# Fitting an antibody to 2-methylcitrate dehydratase

This site on 2-methylcitrate dehydratase, from an Acidimicrobiaceae bacterium, is mostly helical and mixes acidic, basic and aromatic side chains. An antibody Fv had to cover its greasy patches without burying unpartnered charges. All structures, gains, losses and ties here were computed, not measured.

Target: MNEAIPVQPREIVDLVYRVARVDGLDHGDADLVARWVACEEMAGRSRLDEAVHAPAGLLGAARTADRRGETDPSTADGYRHATQHGLPIAPAQFSALYHSSKMFLVAETTLDEVER

Starting Fv: VH: DVQLQESGPSLVKPSQTLSLTCSVTGDSITYYAISWIRKFPGNRLEYMGYVDFEGDKNYNPSLKSRISITRDTSKNQYYLDLNSVTTEDTATYYCANFGFDYWGQGTLVTVSA VL: DIVLTQSPATLSVTPGNSVSLSCRASQSIDYFLHWYQQKSHESPRLLIKAASTLMSGIPSRFSGSGSGTDFTLSINSVETEDFGMYFCQQDYSSPFTFGGGTKLEIK

In silico complex, binder last:
């Protein structure tokens, strides 16, 4: 069943931040892109595919939104609804975001995935 | 909202297997990673490992030979098995989500003869 | 494993005063340092993510700073509800590790 997954705005921020850090964006840029992507998702404009594949390409739009004060998910329209119900994310988008985010930025060579 | 609750025996004998269950409510567990963390007497916290929504597992190397973390998505449950326990495994055991912003209440497991 | 050293081990403070808690990593962990509060008989509560991001519902008197190896949790004007244990935790490198904790207690 391809039902959407209810994802909290904070979870989008966390995962996109990690994806951007893995891609090489610095802390400030990764934080900005992550917050902006969460705001866009709440507005019904999904940027998750772009964030997974090329997060640096989102910096221009994120910086423009930041100059307008539009990169704080907690003050954005729809925040209360999103925290109560989650944002509906397609399972394939969530899987791509999760795997690109890495649970660890740098994996230890002694830690193995033991089973799927 | 996500809620986690640990359950299992409070007393286990040395050399036995410690088996605990984490029950998750509020969200599908198919798309989450659940970690196990334990707190020893004296307030030392130790990450034990996780299983993610695809069933992939990662274990702390210090426990790798004794630990198994599994899941049953139809029941929204995650399981911890720790083999060959000793009194040094006495601890409060927690499960937590991948962001570590939701924790169960913890369950004290005492390993004693 | 990355070792996180918290200091001081115990910090006694009169409510209303401000305090800072230190967490030092044995190698750079960039910004991947998180802070938790744990009161007696409770589970850990996440306060700060990624060195400085305050979690929703956490009072604004809490703040975090630092990067690399040196991190600080600050509490401006400590309130009686703030007493308890504070832990730092890293997820830069596997396995996740926690600091030994700082006990914040009333003076």
């Amino acid at each position: 069943m391809n039902e959407a997954i209810p994802v909290q705005p904070r979870e989008i921020v966390d995962l996109v931040y990690r994806v951007a850090r893995v891609d090489g964006l610095d802390h400030g840029d990764a934080d900005l892109v992550a917050r902006w992507v969460a705001c866009e998702e709440m507005a019904g404009r999904s940027r998750l595919d772009e964030a997974v594949h090329a997060p640096a390409g989102l910096l221009g739009a994120a910086r423009t939104a930041d100059r307008r004060g539009e990169t704080d998910p907690s003050t954005a329209d729809g925040y209360r609804h999103a925290t109560q119900h989650g944002l509906p994310i397609a399972p394939a988008q969530f899987s791509a975001l999760y795997h690109s985010s890495k649970m660890f930025l740098v994996a230890e060579t002694t830690l193995d995935e033991v089973e799927r | 909202d996500v809620q986690l609750q640990e359950s299992g025996p409070s007393l286990v004998k040395p050399s036995q297997t410690l088996s605990l269950t984490c029950s998750v409510t509020g969200d599908s567990i198919t798309y989450y990673a659940i970690s196990w963390i334990r707190k020893f007497p004296g307030n030392r916290l130790e990450y034990m490992g996780y299983v993610d929504f695809e069933g992939d597992k990662n274990y702390n190397p210090s426990l790798k030979s004794r630990i198994s973390i599994t899941r049953d998505t139809s029941k929204n449950q995650y399981y911890l098995d720790l083999n060959s326990v000793t009194t040094e495994d006495t601890a409060t055991y927690y499960c937590a989500n991948f962001g570590f912003d939701y924790w169960g209440q913890g369950t004290l497991v005492t390993v004693s003869a | 494993d990355i070792v996180l050293t918290q200091s001081p081990a115990t910090l006694s403070v009169t409510p209303g005063n401000s305090v800072s808690l230190s967490c030092r990593a044995s190698q750079s962990i960039d910004y991947f340092l998180h802070w938790y509060q744990q009161k007696s008989h409770e589970s850990p509560r996440l306060l700060i993510k990624a060195a400085s991001t305050l979690m929703s519902g956490i009072p604004s008197r809490f703040s975090g700073s630092g990067s690399g190896t040196d991190f600080t949790l600050s509490i401006n004007s400590v309130e009686t509800e703030d007493f308890g244990m504070y832990f730092c935790q890293q997820d830069y490198s596997s396995p996740f590790t926690f600091g030994g904790g700082t006990k914040l207690e009333i003076k």

H: and L: mark the antibody's heavy and light chains, each numbered sequentially, and unprefixed residues are the target's. Each trial modified the template, the best design so far.

## Trial 1

H:Y32->H + H:Y50->N + H:F98->I + L:D91->E altered four interface residues: H:Y32 grazed E11, H:Y50 and H:F98 lay against M103, and L:D91 paired with R18. The predicted interaction was severely undermined. L:E91 kept the salt bridge, but the binder shifted and both aromatic contacts with M103 vanished, a plausible cost.

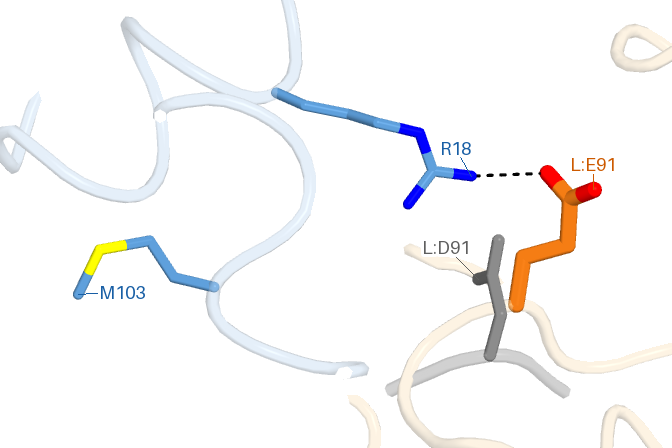
L:D91->E near R18 and M103, with the old side chain gray, the new one orange and target residues blue. Only one of the repeated predictions is pictured each time, with dashes for its possible hydrogen bonds; the text goes by what most predictions agree on, which may be fewer bonds.

## Trial 2

H:K57->T + L:Y31->G replaced a lysine with no lasting contact and a CDR-L1 tyrosine resting on H27. Predicted affinity decreased. L:G31 only brushed R21, and the binder moved, adding contacts with Q8, D14 and Y17. These changes did not clearly explain the loss.

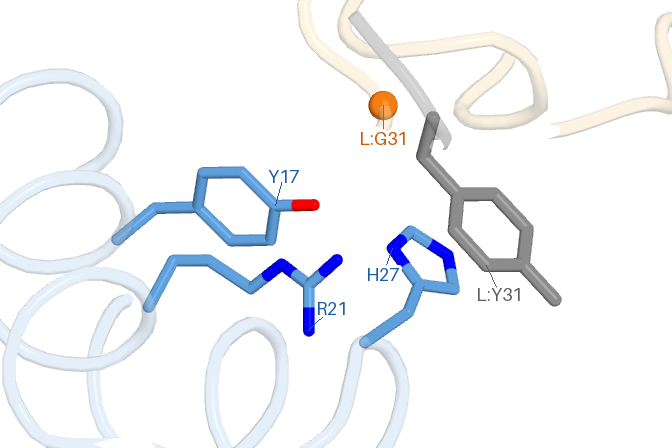
L:Y31->G with Y17, R21 and H27.

## Trial 3

H:D52->N + H:F53->L changed neighboring CDR-H2 residues that leaned on Y98, with the phenylalanine also covering S95. Modelled recognition was much poorer. No reliable binding arrangement emerged, suggesting that this loop needed its charge, its ring or both.

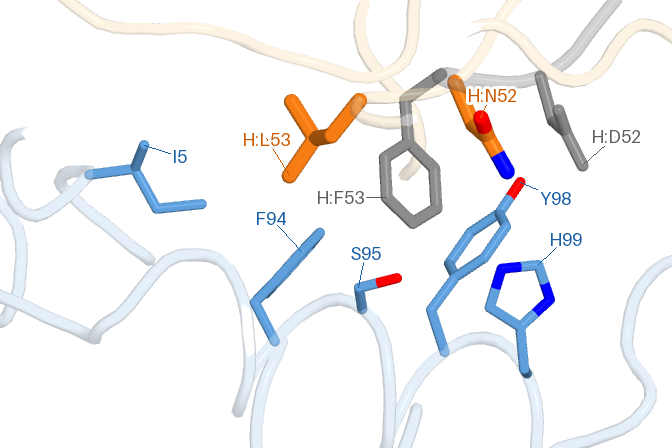
H:D52->N + H:F53->L with F94, S95, Y98 and H99.

## Trial 4

H:D101->Q + L:P95->R replaced R10's salt-bridge partner and a proline skimming F104. Predicted binding was on par with the template's. In a shifted pose, H:Q101 still touched R10 and L:R95 reached E108. The bridge was apparently dispensable, or its loss was offset.

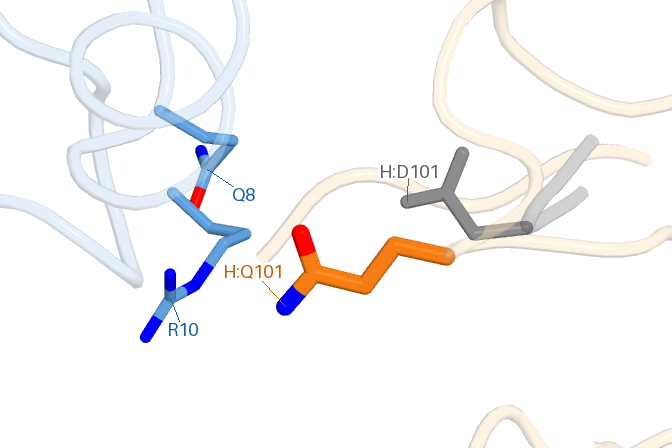
H:D101->Q with Q8 and R10.

## Trial 5

H:Y50->F + H:D101->E + L:S52->Q + L:S94->N changed residues contacting M103, R10, H27 (faintly) and F104, respectively. The computed interaction was essentially undisturbed. H:F50 covered M103 and F104, so the tyrosine hydroxyl seemed unnecessary. H:E101 lost the R10 bridge, while L:K49 gained one with D14.

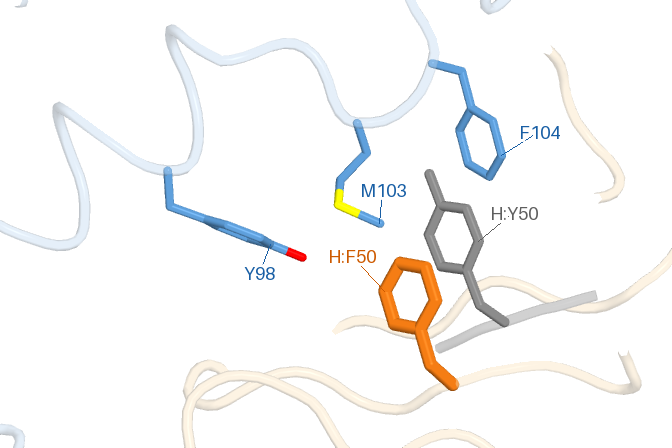
H:Y50->F with Y98, M103 and F104.

## Trial 6

H:A33->K + H:Y50->D + L:Y31->N + L:Y92->F replaced an alanine near Y98 and tyrosines on M103, H27 and L105/V106, respectively. Predicted affinity fell sharply. L:N31 hydrogen-bonded to Y17, R21 and H27, but H:D50 left M103 and L:F92 lost its backbone bonds to L105 and V106. Added polar contacts probably could not offset those losses.

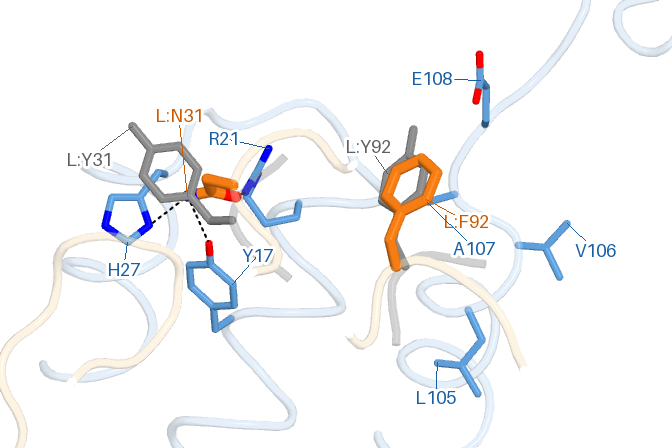
L:Y92->F + L:Y31->N with Y17, R21, H27, L105, V106 and E108.

## Trial 7

H:D52->E + L:Y31->L + L:S93->V + L:S94->N altered contacts with Y98, H27 and the F104 region. Predicted recognition was far poorer. The binder found no dependable placement. As in trial 3, H:D52 had been replaced, hinting that its short acidic side chain mattered, though neither trial isolated it.

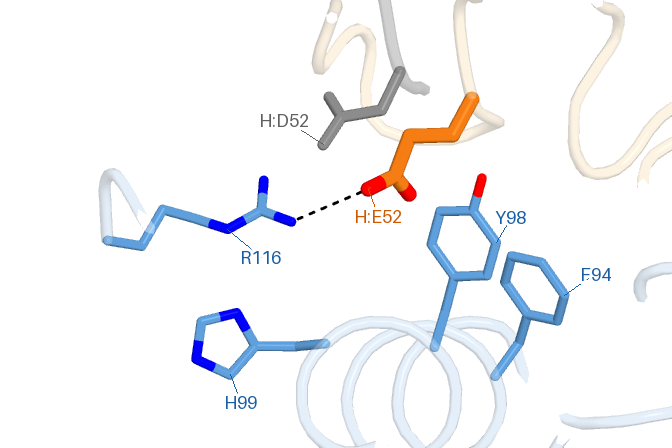
H:D52->E with F94, Y98, H99 and R116.

## Trial 8

L:D30->S + L:P95->A removed R21's acidic partner and the proline beside F104. Modelled binding was far worse than the template's. L:S30 offered R21 only a hydrogen bond, and the pose shifted. Since trial 4 tolerated losing the proline, the missing charge was the likelier culprit.

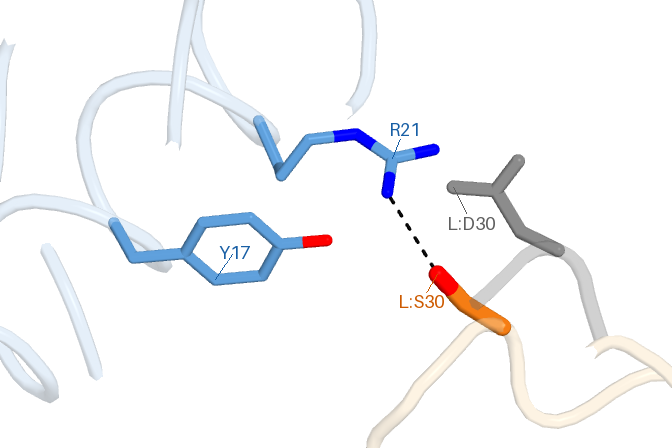
L:D30->S with Y17 and R21.

## Trial 9

H:Y32->K + H:I34->W + L:F32->L + L:Y92->M replaced the tyrosine grazing E11, an isoleucine without steady contact, and rings against Y17/R21/L105 and L105/V106. The predicted interaction was reinforced, and this became the template.

The binder resettled, with L:L32 on F104, L:M92 barely reaching it and H:W34 making no steady contact. H:K32 paired with E11, hydrogen-bonded to the P6 backbone and lay against F94. Lysine's charged tip and greasy stem seemed suited to that mixed patch, though the credit belonged to the whole set.

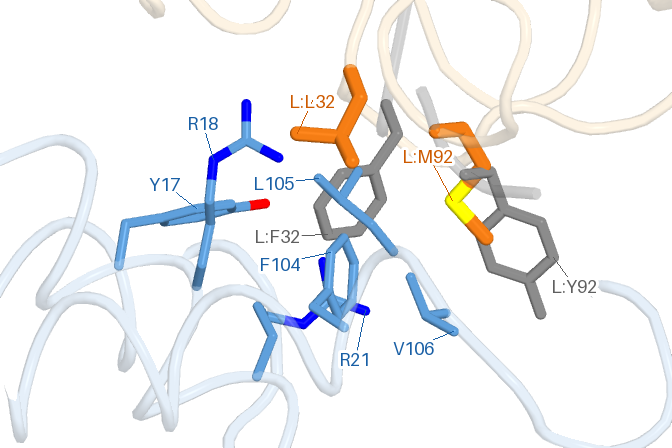
L:F32->L + L:Y92->M with Y17, R21, F104, L105 and V106.

## Trial 10

H:A33->V + L:Y31->I put branched side chains where alanine met Y98 and tyrosine met H27. Computed affinity dropped steeply. Both contacts survived, but H:E54 and H:F98 lost touch with Y98. Extra bulk at H:33, also present in trial 6, may have crowded that region.

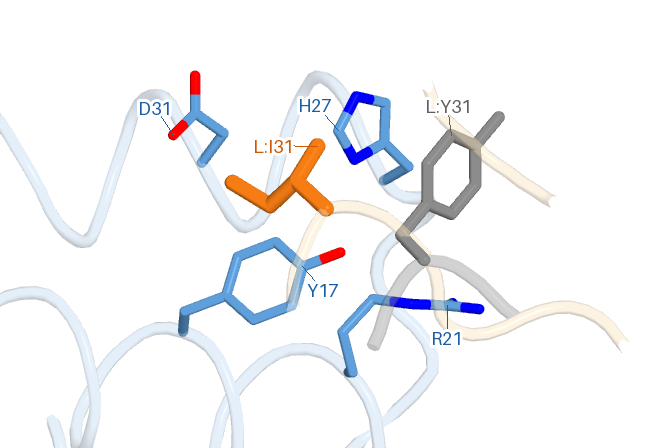
L:Y31->I with Y17, R21, H27 and D31.

## Trial 11

H:D56->Y + L:S94->G replaced an aspartate paired with K102 and a serine now lacking steady contact. Predicted recognition was poorer. H:Y56 reached V114 and L:G94 made backbone hydrogen bonds to T109 and T110, apparently a poor trade for the salt bridge.

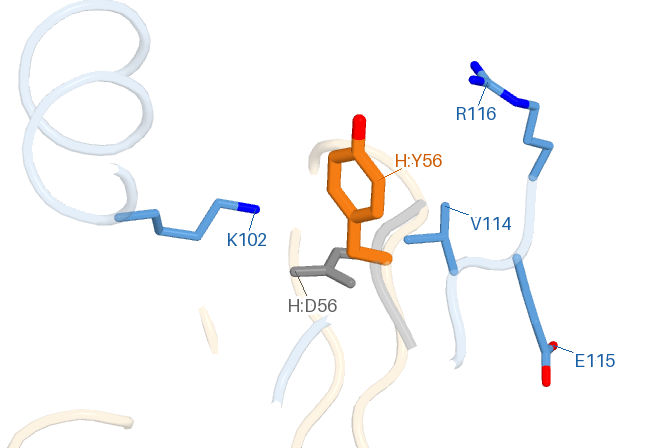
H:D56->Y with K102, V114, E115 and R116.

## Trial 12

H:Y31->N + H:K32->L changed the CDR-H1 tyrosine covering I5 and P91 and the lysine paired with E11. Predicted binding fell far below the template's. In a shifted pose, H:N31 moved to P6, and H:L32 touched E11, F94 and Y98 but could offer no charge. Losing the ring, the salt bridge or both likely hurt.

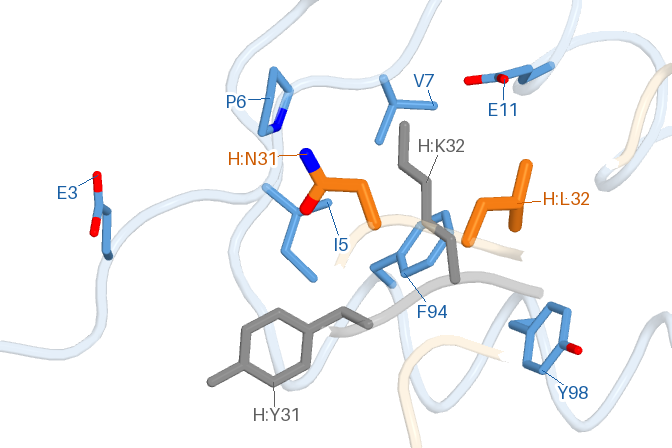
H:Y31->N + H:K32->L with I5, P6, E11, F94 and Y98.

## Trial 13

H:D27->A + L:Y31->N + L:S52->R + L:D91->S replaced an acid uncomfortably near E11, two residues by H27, and R18's partner. The modelled interaction was badly weakened. No trustworthy pose remained to explain why, although adding arginine and removing an acid near R18 and R21 could have been electrostatically unfavorable.

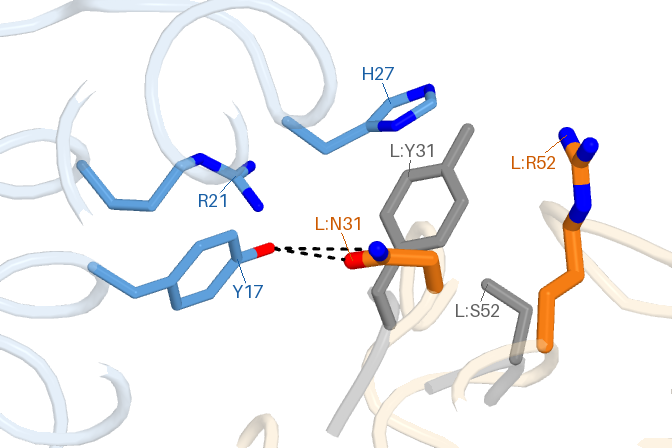
L:Y31->N + L:S52->R with Y17, R21 and H27.

## Trial 14

L:D91->S + L:M92->Y removed R18's partner and restored the tyrosine where methionine brushed F104 and L105. Predicted affinity decreased greatly. L:S91 only grazed R18, and L:Y92 did not regain its backbone bonds. Alongside trials 1 and 13, this suggested that L:91 needed aspartate's length as well as its charge.

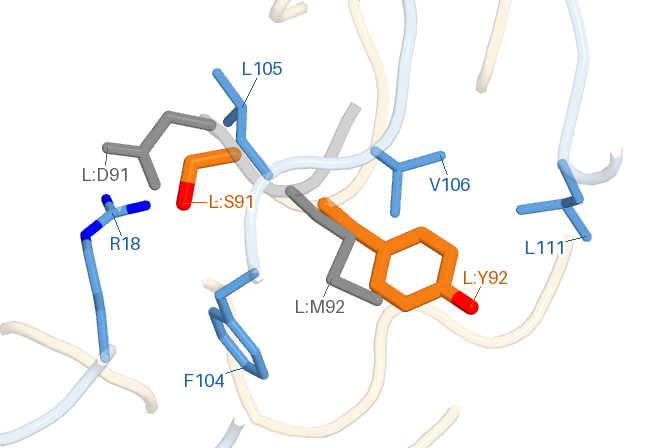
L:D91->S + L:M92->Y with R18, F104, L105 and V106.

## Trial 15

H:F98->Y + L:Y31->G added a hydroxyl to the CDR-H3 ring against Y98 and removed the ring on H27. Predicted recognition was better, making this the template.

H:Y98 only skimmed D14 and L105, but the binder shifted, bringing L:D30 onto H27, L:L32 onto Y17 and L:M55 onto R10. That repositioning may explain the gain. The same glycine accompanied a loss in trial 2, so its value probably depended on context.

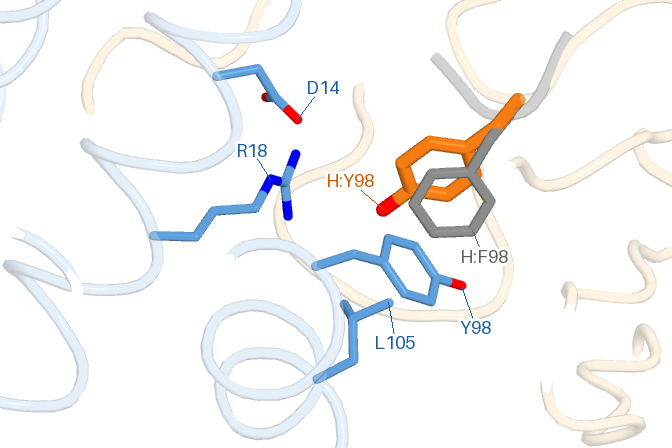
H:F98->Y with D14, R18, Y98 and L105.

## Trial 16

H:Y102->G + L:L32->I removed a ring lightly touching Q8 and R10 and reshaped the leucine on Y17 and F104. Computed binding was much worse than the template's. L:I32 kept both partners, while H:G102 lost only faint contacts, leaving so large a drop unexplained.

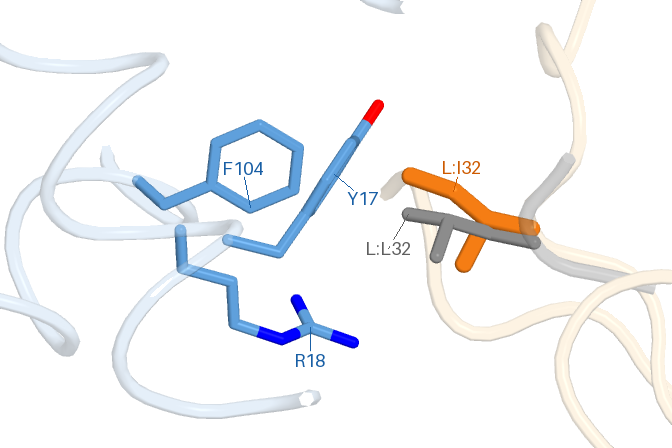
L:L32->I with Y17, R18 and F104.

## What this target wants

The best design came from trial 15, with predicted binding far better than the start's and a confidently modelled interface. It carried H:Y32->K + H:I34->W + H:F98->Y + L:Y31->G + L:F32->L + L:Y92->M.

Final Fv: VH: DVQLQESGPSLVKPSQTLSLTCSVTGDSITYKAWSWIRKFPGNRLEYMGYVDFEGDKNYNPSLKSRISITRDTSKNQYYLDLNSVTTEDTATYYCANYGFDYWGQGTLVTVSA VL: DIVLTQSPATLSVTPGNSVSLSCRASQSIDGLLHWYQQKSHESPRLLIKAASTLMSGIPSRFSGSGSGTDFTLSINSVETEDFGMYFCQQDMSSPFTFGGGTKLEIK

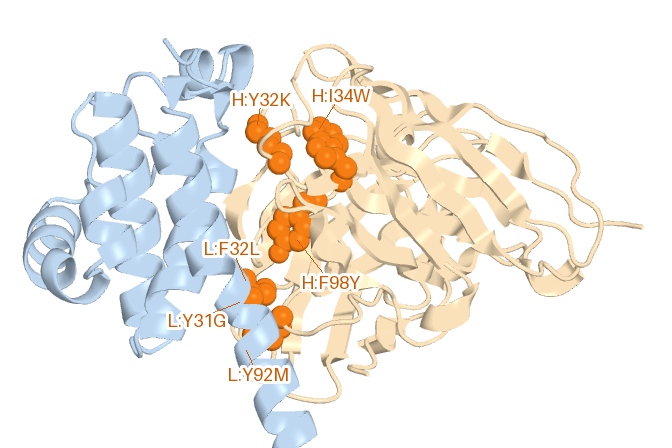
The final complex, with the target pale blue, the binder pale orange and changed side chains as orange spheres.

Every trial combined replacements, so single-position preferences remain inferences. The predictions favor matched charges: lysine at H:32 for E11, aspartates at L:91 for R18 and L:30 for R21, and acids at H:52, H:54 and H:56 around K102. The H:D101 bridge to R10 appeared more negotiable.

Between those charges, they favor aromatic rings at H:31 against I5 and P91 and at H:53 against S95 and Y98, with a small alanine at H:33. Leucine at L:32, methionine at L:92 and phenylalanine at L:96 covered the patch formed by Y17, F104 and L105.

They argue against lengthening or neutralizing H:D52 or L:D91, enlarging H:A33, putting small polar residues at H:50, and trading the E11, R21 or K102 salt bridges for uncharged contacts.